# Side-chain swaps in an antibody against a dodecin domain protein

The target is a dodecin domain-containing protein from Actinomycetes, possibly one domain of a longer chain. The site spans a helix, the loop after it, nearby strands and the chain's tail.

Target sequence: MTDRTYRVTEIVGTSAESVDEAIRNGIRRASQTLRHLDWFEVTEVRGHIEAGEVAHFQVGMKVGFRLEDA

Starting antibody Fv: VH: EVQLVQSGAEVKKPGSSVKVSCKASGGSLYYYYISWVRQAPGQGLEWMGGIDPSLDEINYAQKFQGRVTITADESTSTAYMELSSLRSEDTAVYYCARDFDDEDSQSDSWGQGTLVTVSS VL: NFMLTQPHSVSESPGKTVTISCTRSSGSDGGTYFYWYQQRPGSAPTTVIYRDTNRPSGVPDRFSGSIDSSSNSASLTISGLKTEDEADYYCQSFDESLEVYVFGGGTKLTVL

Predicted starting complex, target first:
Amino acid sequence: MTDRTYRVTEIVGTSAESVDEAIRNGIRRASQTLRHLDWFEVTEVRGHIEAGEVAHFQVGMKVGFRLEDA
Amino acid sequence: EVQLVQSGAEVKKPGSSVKVSCKASGGSLYYYYISWVRQAPGQGLEWMGGIDPSLDEINYAQKFQGRVTITADESTSTAYMELSSLRSEDTAVYYCARDFDDEDSQSDSWGQGTLVTVSS
Amino acid sequence: NFMLTQPHSVSESPGKTVTISCTRSSGSDGGTYFYWYQQRPGSAPTTVIYRDTNRPSGVPDRFSGSIDSSSNSASLTISGLKTEDEADYYCQSFDESLEVYVFGGGTKLTVL
């Protein structure tokens, strides 16, 4: 049994195409800097509407990354 | 292969502003974090700020907060850095740099640099 | 906000091995990757190590990166030194709480 400590931070992913692509964009960026990015939790989905169409999706997320032992 | 090509050298007077461009050739900036980094003569690298166009997020180093403005234009695949209220200590080479992309293993992640000289 | 400390200079003979350290100051929880850049005189920097230990294509395997979580540090090791390795080397990491990147002060490598 291994106890783990996570730091939680908030990110926003966006995409003109879809909610799932917005999530992947946000995770791709966070994974460039954070070790052990283990989970995410969608906190909100928003979007911009232009001329009756969805122009972008905006997905707010909490992400958890595991801290190394000090 | 994506290359970052920056605008040419500039000579500026104290108190003025400079706007340096960084264009992605052969690709898009949309999915990449773009950093701006400067280097004064004989000195090390200093991070100024950056932008992620896909996330609509902009970050600035505290030292430059209020003087630097970073933008991007997706339609032209170009990022911009504008530094205002120039002083002689702002004389430096200014670089743009893109996040490293595992899938584009031959991509150079740094622009060639833009010399900005601030002199009276 | 943390600082990254590197030795100011290191030197070693061709064919030998050198290690350049990079230590994050206290106040960091060690959750973010280290990157390493090489800058030859008169040139833009180039990436030699990304996300702690990975080499970009075209970087010789004699360049390696490592981390030490207990000391909150990273190291760049260059084995089989060549005269072309003479350059400045910078480490970089990310401060998650401030959402900013931080560079080390740089290390001048001399190959004698």

The structures and effects described here are computed expectations, not measurements, and real binding may differ. Binder residues are labelled heavy or light, and numbering runs sequentially along each chain instead of following an antibody scheme. Each variant is compared with the reference, the best design so far.

## Heavy aspartate 99 to serine, light aspartate 29 to isoleucine

Heavy Asp99 forms a salt bridge with target Arg29 and touches Gln32, while light Asp29 pairs with target Arg7 and touches Leu67. With these swaps, the binder is predicted to bind less avidly. No reliable pose emerges, so lost charge pairing is only a possible cause.

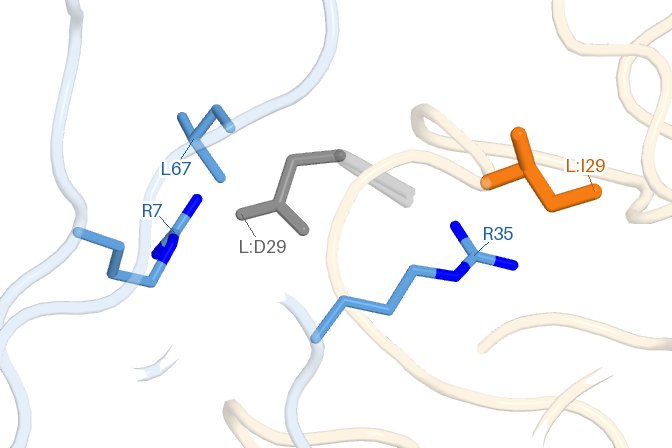
Light aspartate 29 (gray) to isoleucine (orange), overlaid on the earlier pose, with target Arg7, Arg35 and Leu67 in blue. The close-ups each come from a single predicted structure, whose polar contacts are dashed; some don't hold up in repeat predictions, and the text doesn't count them.

## Heavy tyrosine 33 to aspartate, light tyrosine 35 to threonine

Heavy Tyr33 rests against target Arg29, and light Tyr35 hydrogen-bonds to the backbone of target Gln32. Replacing both is predicted to be detrimental to binding. The variant's placement is uncertain, but the shorter side chains may not reach the helix.

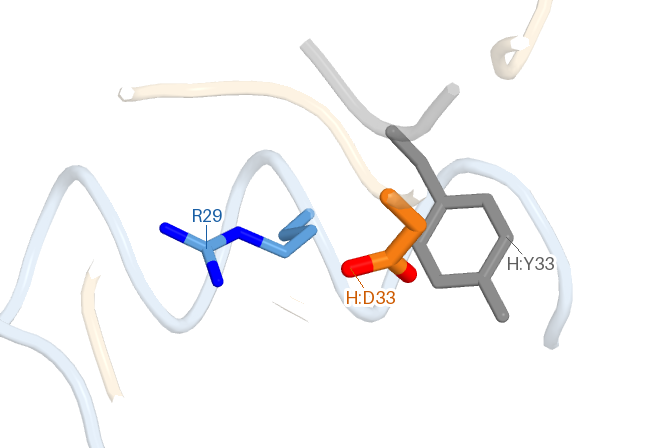
Heavy tyrosine 33 to aspartate, beside target Arg29.

## Light glycine 30 to glutamate, light aspartate 52 to asparagine

Both original residues hold target Arg35, light Gly30 through its backbone and light Asp52 through a salt bridge. With the pair swapped, predicted binding drops sharply. There is no dependable pose, though neutralizing the arginine's partner is a plausible cost.

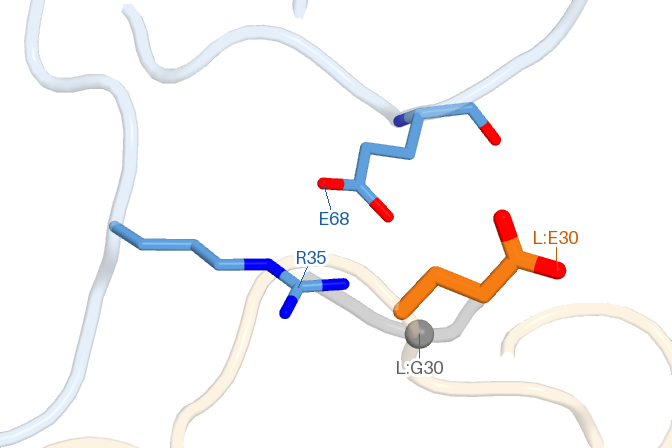
Light glycine 30 to glutamate, with target Arg35 and Glu68.

## Heavy leucine 55 to threonine, light arginine 51 to tyrosine

Heavy Leu55 lies against target Gly13 and Arg29, and light Arg51 hydrogen-bonds to target Gln32. With threonine and tyrosine there, the binder is predicted to bind more avidly, and this becomes the reference.

Heavy Thr55 keeps only the Arg29 contact, and light Tyr51 leans on Gln32. A smaller, more polar residue may fit better between strand and helix, but either swap could be responsible.

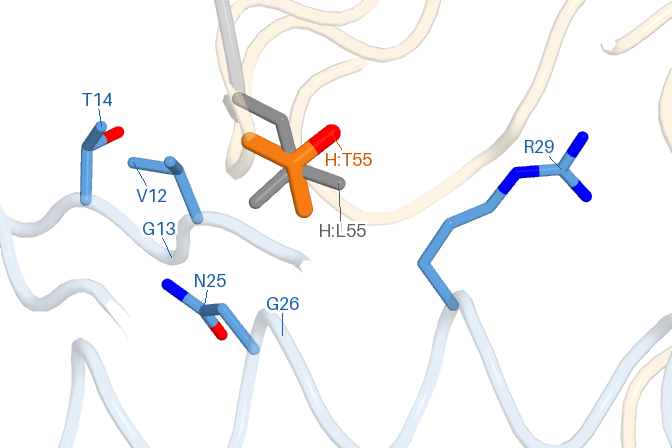
Heavy leucine 55 to threonine, among target Gly13, Thr14, Asn25 and Arg29.

## Light glycine 30 to aspartate

The backbone of light Gly30, in CDR-L1, hydrogen-bonds to target Arg35. Aspartate here is predicted to benefit binding and is carried forward.

Light Asp30 only grazes target Arg7, Phe65 and Leu67, and light Asp29 loses its salt bridge to Arg7. These contacts do not explain the gain, though replacing a flexible glycine might steady the loop.

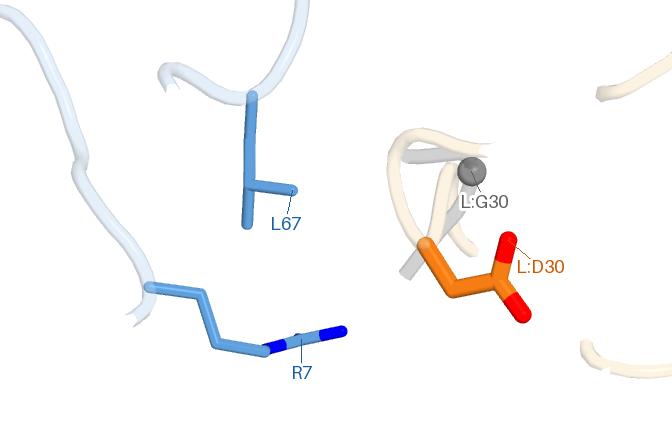
Light glycine 30 to aspartate, with target Arg7 and Leu67.

## Light aspartate 30 to serine, light aspartate 52 to arginine

Light Asp30 skims the target, while light Asp52 pairs with target Arg35. After both swaps, modelled binding falls steeply. The variant has no trustworthy pose, but an arginine facing another arginine would probably turn attraction into repulsion.

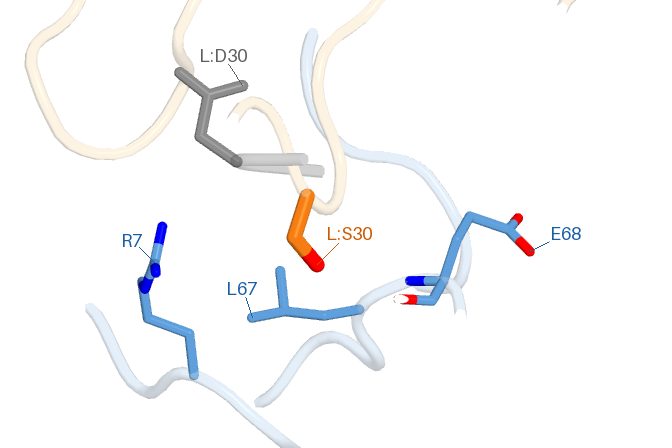
Light aspartate 30 to serine, overlaid on the earlier pose, with target Arg7, Leu67 and Glu68.

## Heavy aspartate 52 to phenylalanine

In the reference, heavy Asp52 of CDR-H2 forms a salt bridge with target Arg28. With phenylalanine, the binder is expected to hold the target less tightly.

The ring lies against target Arg28 and Arg29, heavy Thr55 shifts from Arg29 to Asn25, and heavy Tyr30 and Ser54 lose hydrogen bonds to the backbone of target Thr14. The added packing apparently cannot repay the lost polar contacts.

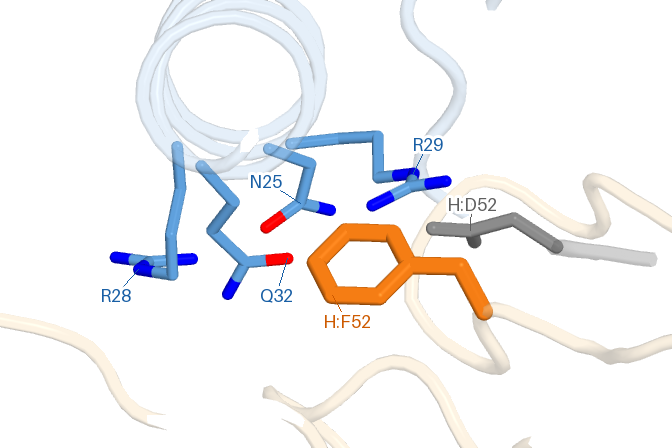
Heavy aspartate 52 to phenylalanine, with target Asn25, Arg28, Arg29 and Gln32.

## Heavy serine 105 to aspartate

Heavy Ser105, in CDR-H3, has no lasting contact with the target. The swap is predicted to be neutral for binding, and the reference stays. Aspartate finds no steady partner either, so its charge is probably too remote to matter.

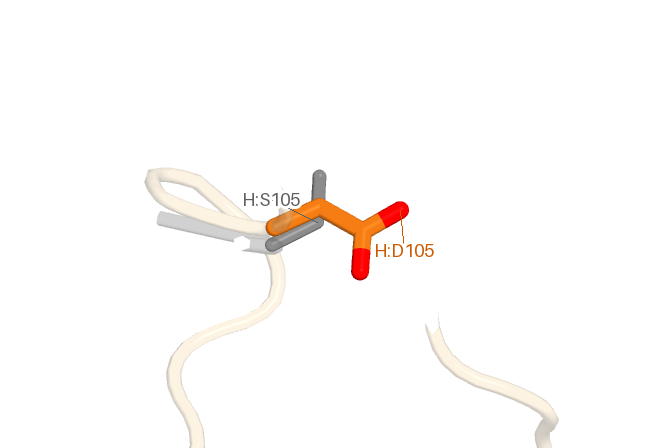
Heavy serine 105 to aspartate, with no target residue near enough to draw.

## Heavy proline 53 to glutamate, heavy isoleucine 58 to leucine

Heavy Pro53 hydrogen-bonds through its backbone to target Thr14, while heavy Ile58 makes no stable target contact. With both swapped, predicted binding rises, giving a new reference.

Heavy Glu53 keeps that bond and heavy Leu58 stays unengaged, so the contacts leave the gain unexplained.

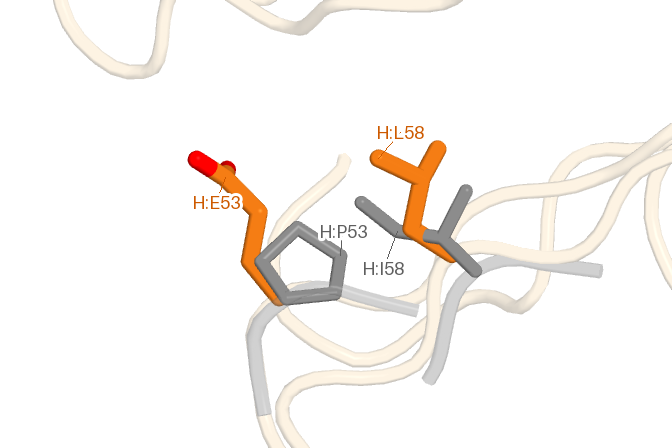
Heavy proline 53 to glutamate and isoleucine 58 to leucine, with no target residue near enough to draw.

## Light tyrosine 33 to phenylalanine, light tyrosine 101 to phenylalanine

Light Tyr33 lies along target Gln32 through Arg35, bonding backbone to backbone with Thr33. Light Tyr101 touches target Thr33 and hydrogen-bonds to Arg29. Without their hydroxyls, the binder is expected to bind less avidly.

Light Phe33 preserves its contacts, but light Phe101 loses the Arg29 bond and light Thr32 slips off target Thr33. The missing hydrogen bond is the likeliest cause, though neither swap is isolated.

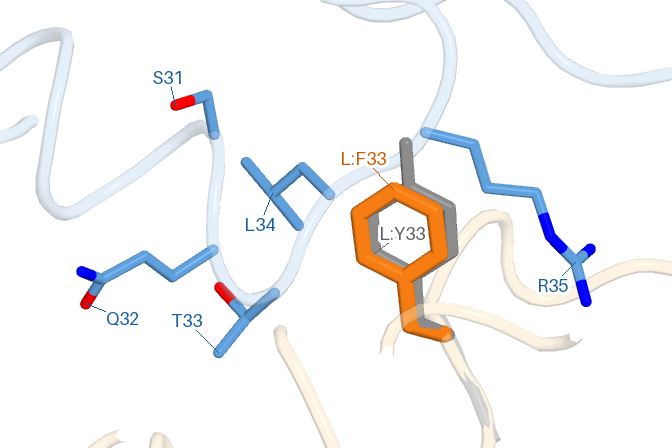
Light tyrosine 33 to phenylalanine, along target Ser31 through Arg35.

## Heavy threonine 55 to leucine

Heavy Thr55 sits against target Arg29. Restoring the original leucine is predicted to be strongly detrimental to binding.

Leucine touches more of the target (Gly13, Asn25 and Arg29), yet heavy Tyr30 loses its hydrogen bonds to target Thr14, and heavy Tyr31 its bond to Glu21. Bulk here seems to displace the neighboring loop, which suggests threonine contributed to the earlier paired gain.

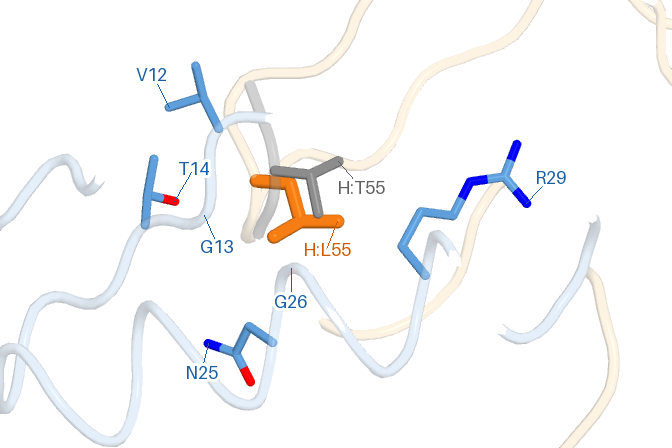
Heavy threonine 55 to leucine, among target Gly13, Thr14, Asn25 and Arg29.

## Heavy tyrosine 33 to phenylalanine

Heavy Tyr33, in CDR-H1, presses against target Arg29. With phenylalanine, computed binding holds steady, and the reference keeps tyrosine. The ring still meets Arg29, which light Tyr101 now also leans on, so this hydroxyl looks dispensable.

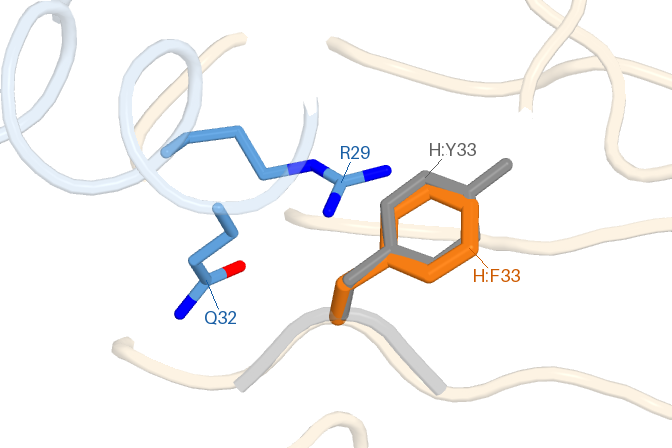
Heavy tyrosine 33 to phenylalanine, with target Arg29 and Gln32.

## Heavy aspartate 99 to threonine, light phenylalanine 34 to valine

Heavy Asp99 pairs with target Arg29, and light Phe34 brushes target Arg35. With these swaps, the binder is expected to bind much as before, and neither is kept.

Heavy Thr99 trades the salt bridge for contact with target Gln32, while light Val34 still brushes Arg35. That bridge appears replaceable in this setting.

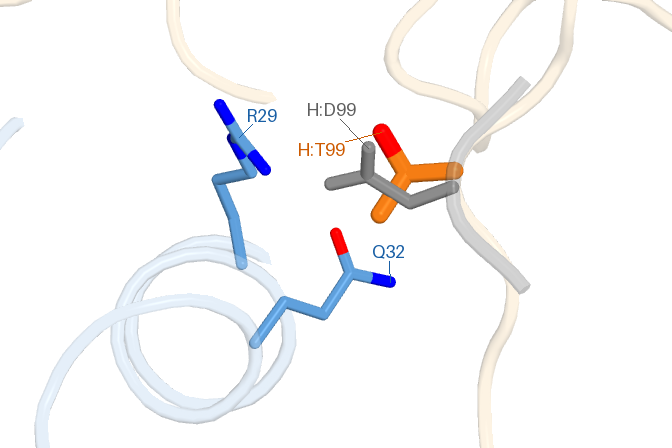
Heavy aspartate 99 to threonine, with target Arg29 and Gln32.

## Heavy threonine 55 to leucine, light tyrosine 33 to serine

Heavy Thr55 contacts target Arg29, and light Tyr33 covers target Gln32 through Arg35. Together, the swaps are predicted to harm binding severely, and no convincing pose results. Leucine alone is already very costly, so the serine's share is unknown.

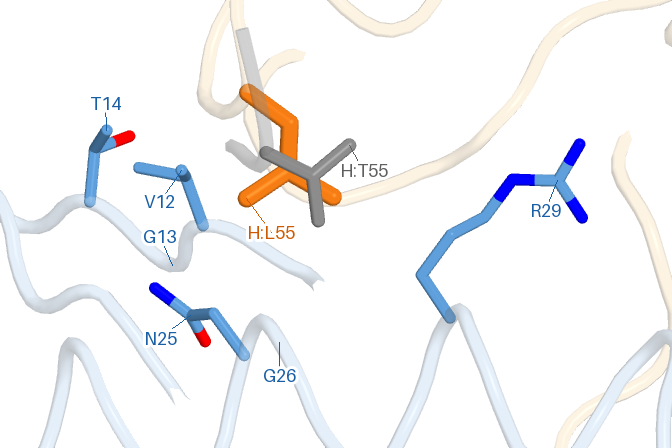
Heavy threonine 55 to leucine, near target Val12, Gly13, Asn25 and Arg29.

## Light tyrosine 51 to arginine, light glutamate 96 to leucine

Light Tyr51 rests on target Gln32. Light Glu96, in CDR-L3, hydrogen-bonds to target Thr9 and touches Thr9 and Leu34. With both replaced, modelled binding rises, and the variant becomes the reference.

Light Leu96 nestles against target Thr9, Leu34 and Phe65. Light Arg51 only skims target Ser31 and Gln32, while light Tyr35 gains a hydrogen bond to Gln32 and light Thr32 loses contact with Thr33. Leucine plausibly suits its largely nonpolar patch better than a charged side chain, although the credit belongs to the pair.

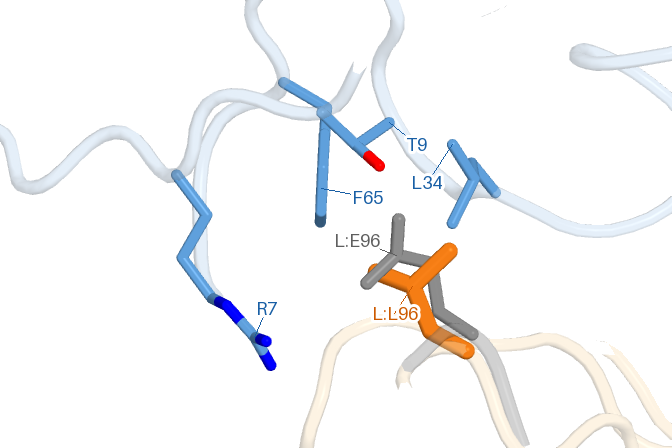
Light glutamate 96 to leucine, with target Arg7, Thr9, Leu34 and Phe65.

## Heavy tyrosine 31 to phenylalanine, light tyrosine 101 to glycine

Heavy Tyr31 hydrogen-bonds to target Glu21 and touches Asn25. Light Tyr101 hydrogen-bonds to target Arg29 and lies against it and Thr33. With these swaps, the binder is predicted to bind more weakly.

Heavy Phe31 moves to target Arg28, and light Gly101 makes no lasting contact. Either lost hydrogen bond, or the missing ring, could account for the decline.

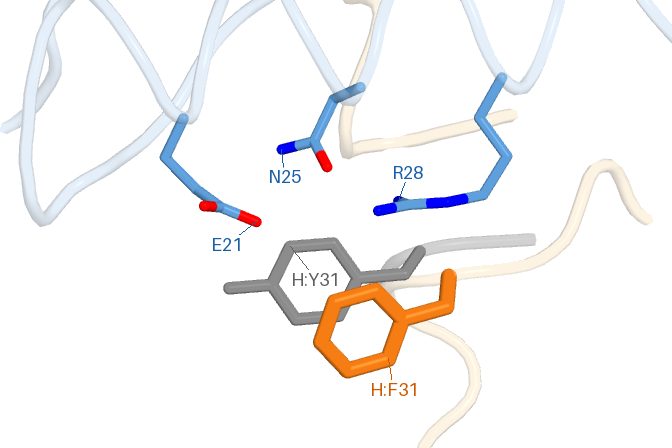
Heavy tyrosine 31 to phenylalanine, with target Glu21, Asn25 and Arg28.

## Heavy glutamate 57 to arginine, light aspartate 52 to glutamate

Heavy Glu57 forms a salt bridge with target Arg29, as light Asp52 does with target Arg35. This combination is predicted to be highly detrimental to binding.

Light Glu52 keeps its bridge, but heavy Arg57 puts positive charge beside Arg29. Heavy Tyr31 and light Tyr35 lose hydrogen bonds to target Glu21 and Gln32, and light Tyr101 leaves Thr33. Repulsion is the likelier cause, though the longer acid may contribute.

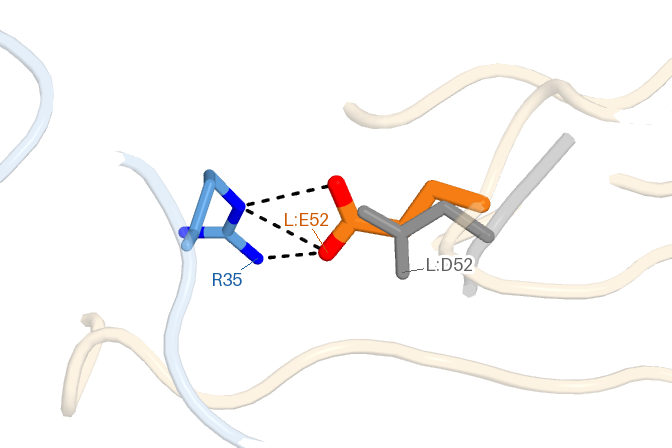
Light aspartate 52 to glutamate, beside target Arg35.

## Heavy aspartate 52 to leucine, light tyrosine 33 to serine

Heavy Asp52 now only grazes target Arg29, while light Tyr33 spans target Gln32 through Arg35. With both swapped, predicted binding drops sharply.

Heavy Leu52 settles against Arg29, and heavy Tyr31 loses its bond to target Glu21. Light Ser33 keeps the backbone bond but touches only target Thr33. Losing the broad ring probably hurts, as may a nonpolar residue at heavy position 52.

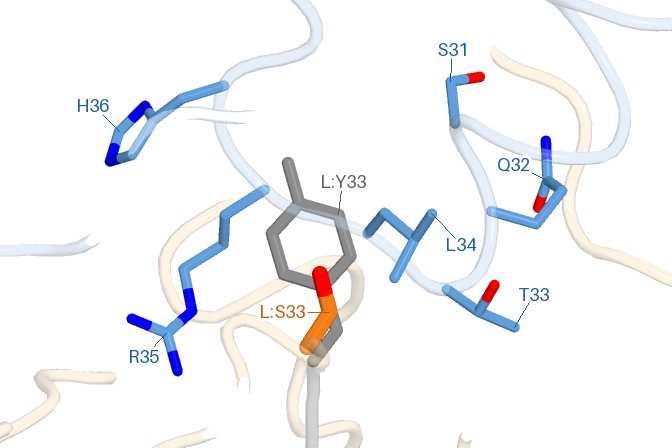
Light tyrosine 33 to serine, along target Ser31 through His36.

## What this target wants from a binder

The best design is the variant that introduces light Leu96, and it is predicted to bind far better than the start. It also carries heavy Thr55, Glu53 and Leu58 and light Asp30, with light position 51 back at arginine.

Final sequence: VH: EVQLVQSGAEVKKPGSSVKVSCKASGGSLYYYYISWVRQAPGQGLEWMGGIDESTDELNYAQKFQGRVTITADESTSTAYMELSSLRSEDTAVYYCARDFDDEDSQSDSWGQGTLVTVSS VL: NFMLTQPHSVSESPGKTVTISCTRSSGSDDGTYFYWYQQRPGSAPTTVIYRDTNRPSGVPDRFSGSIDSSSNSASLTISGLKTEDEADYYCQSFDLSLEVYVFGGGTKLTVL

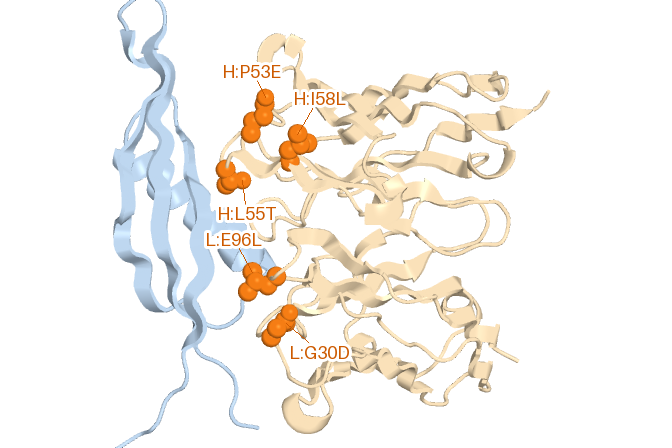
The final complex, with the target pale blue, the binder pale orange and side chains that differ from the start as orange spheres.

The predictions favor acids and aromatic rings around two target arginines. Heavy Glu57, heavy Tyr33 and light Tyr101 surround Arg29, joined by the apparently replaceable heavy Asp99. Light Asp29 and Asp52 pair with Arg35, while the ring of light Tyr33 covers the stretch leading up to it.

They also favor tyrosine where its hydroxyl has a partner, at heavy 31 and light 101, and leucine at light 96 against target Leu34 and Phe65, though this evidence comes from paired swaps. Single swaps support a compact threonine at heavy 55, aspartate over glycine at light 30, and either tyrosine or phenylalanine at heavy 33.

The changes to avoid, in these predictions, are positive charge facing either arginine, a small residue replacing light Tyr33, and nonpolar bulk at heavy 52 or 55, where extra packing comes with lost hydrogen bonds to target Thr14 or Glu21.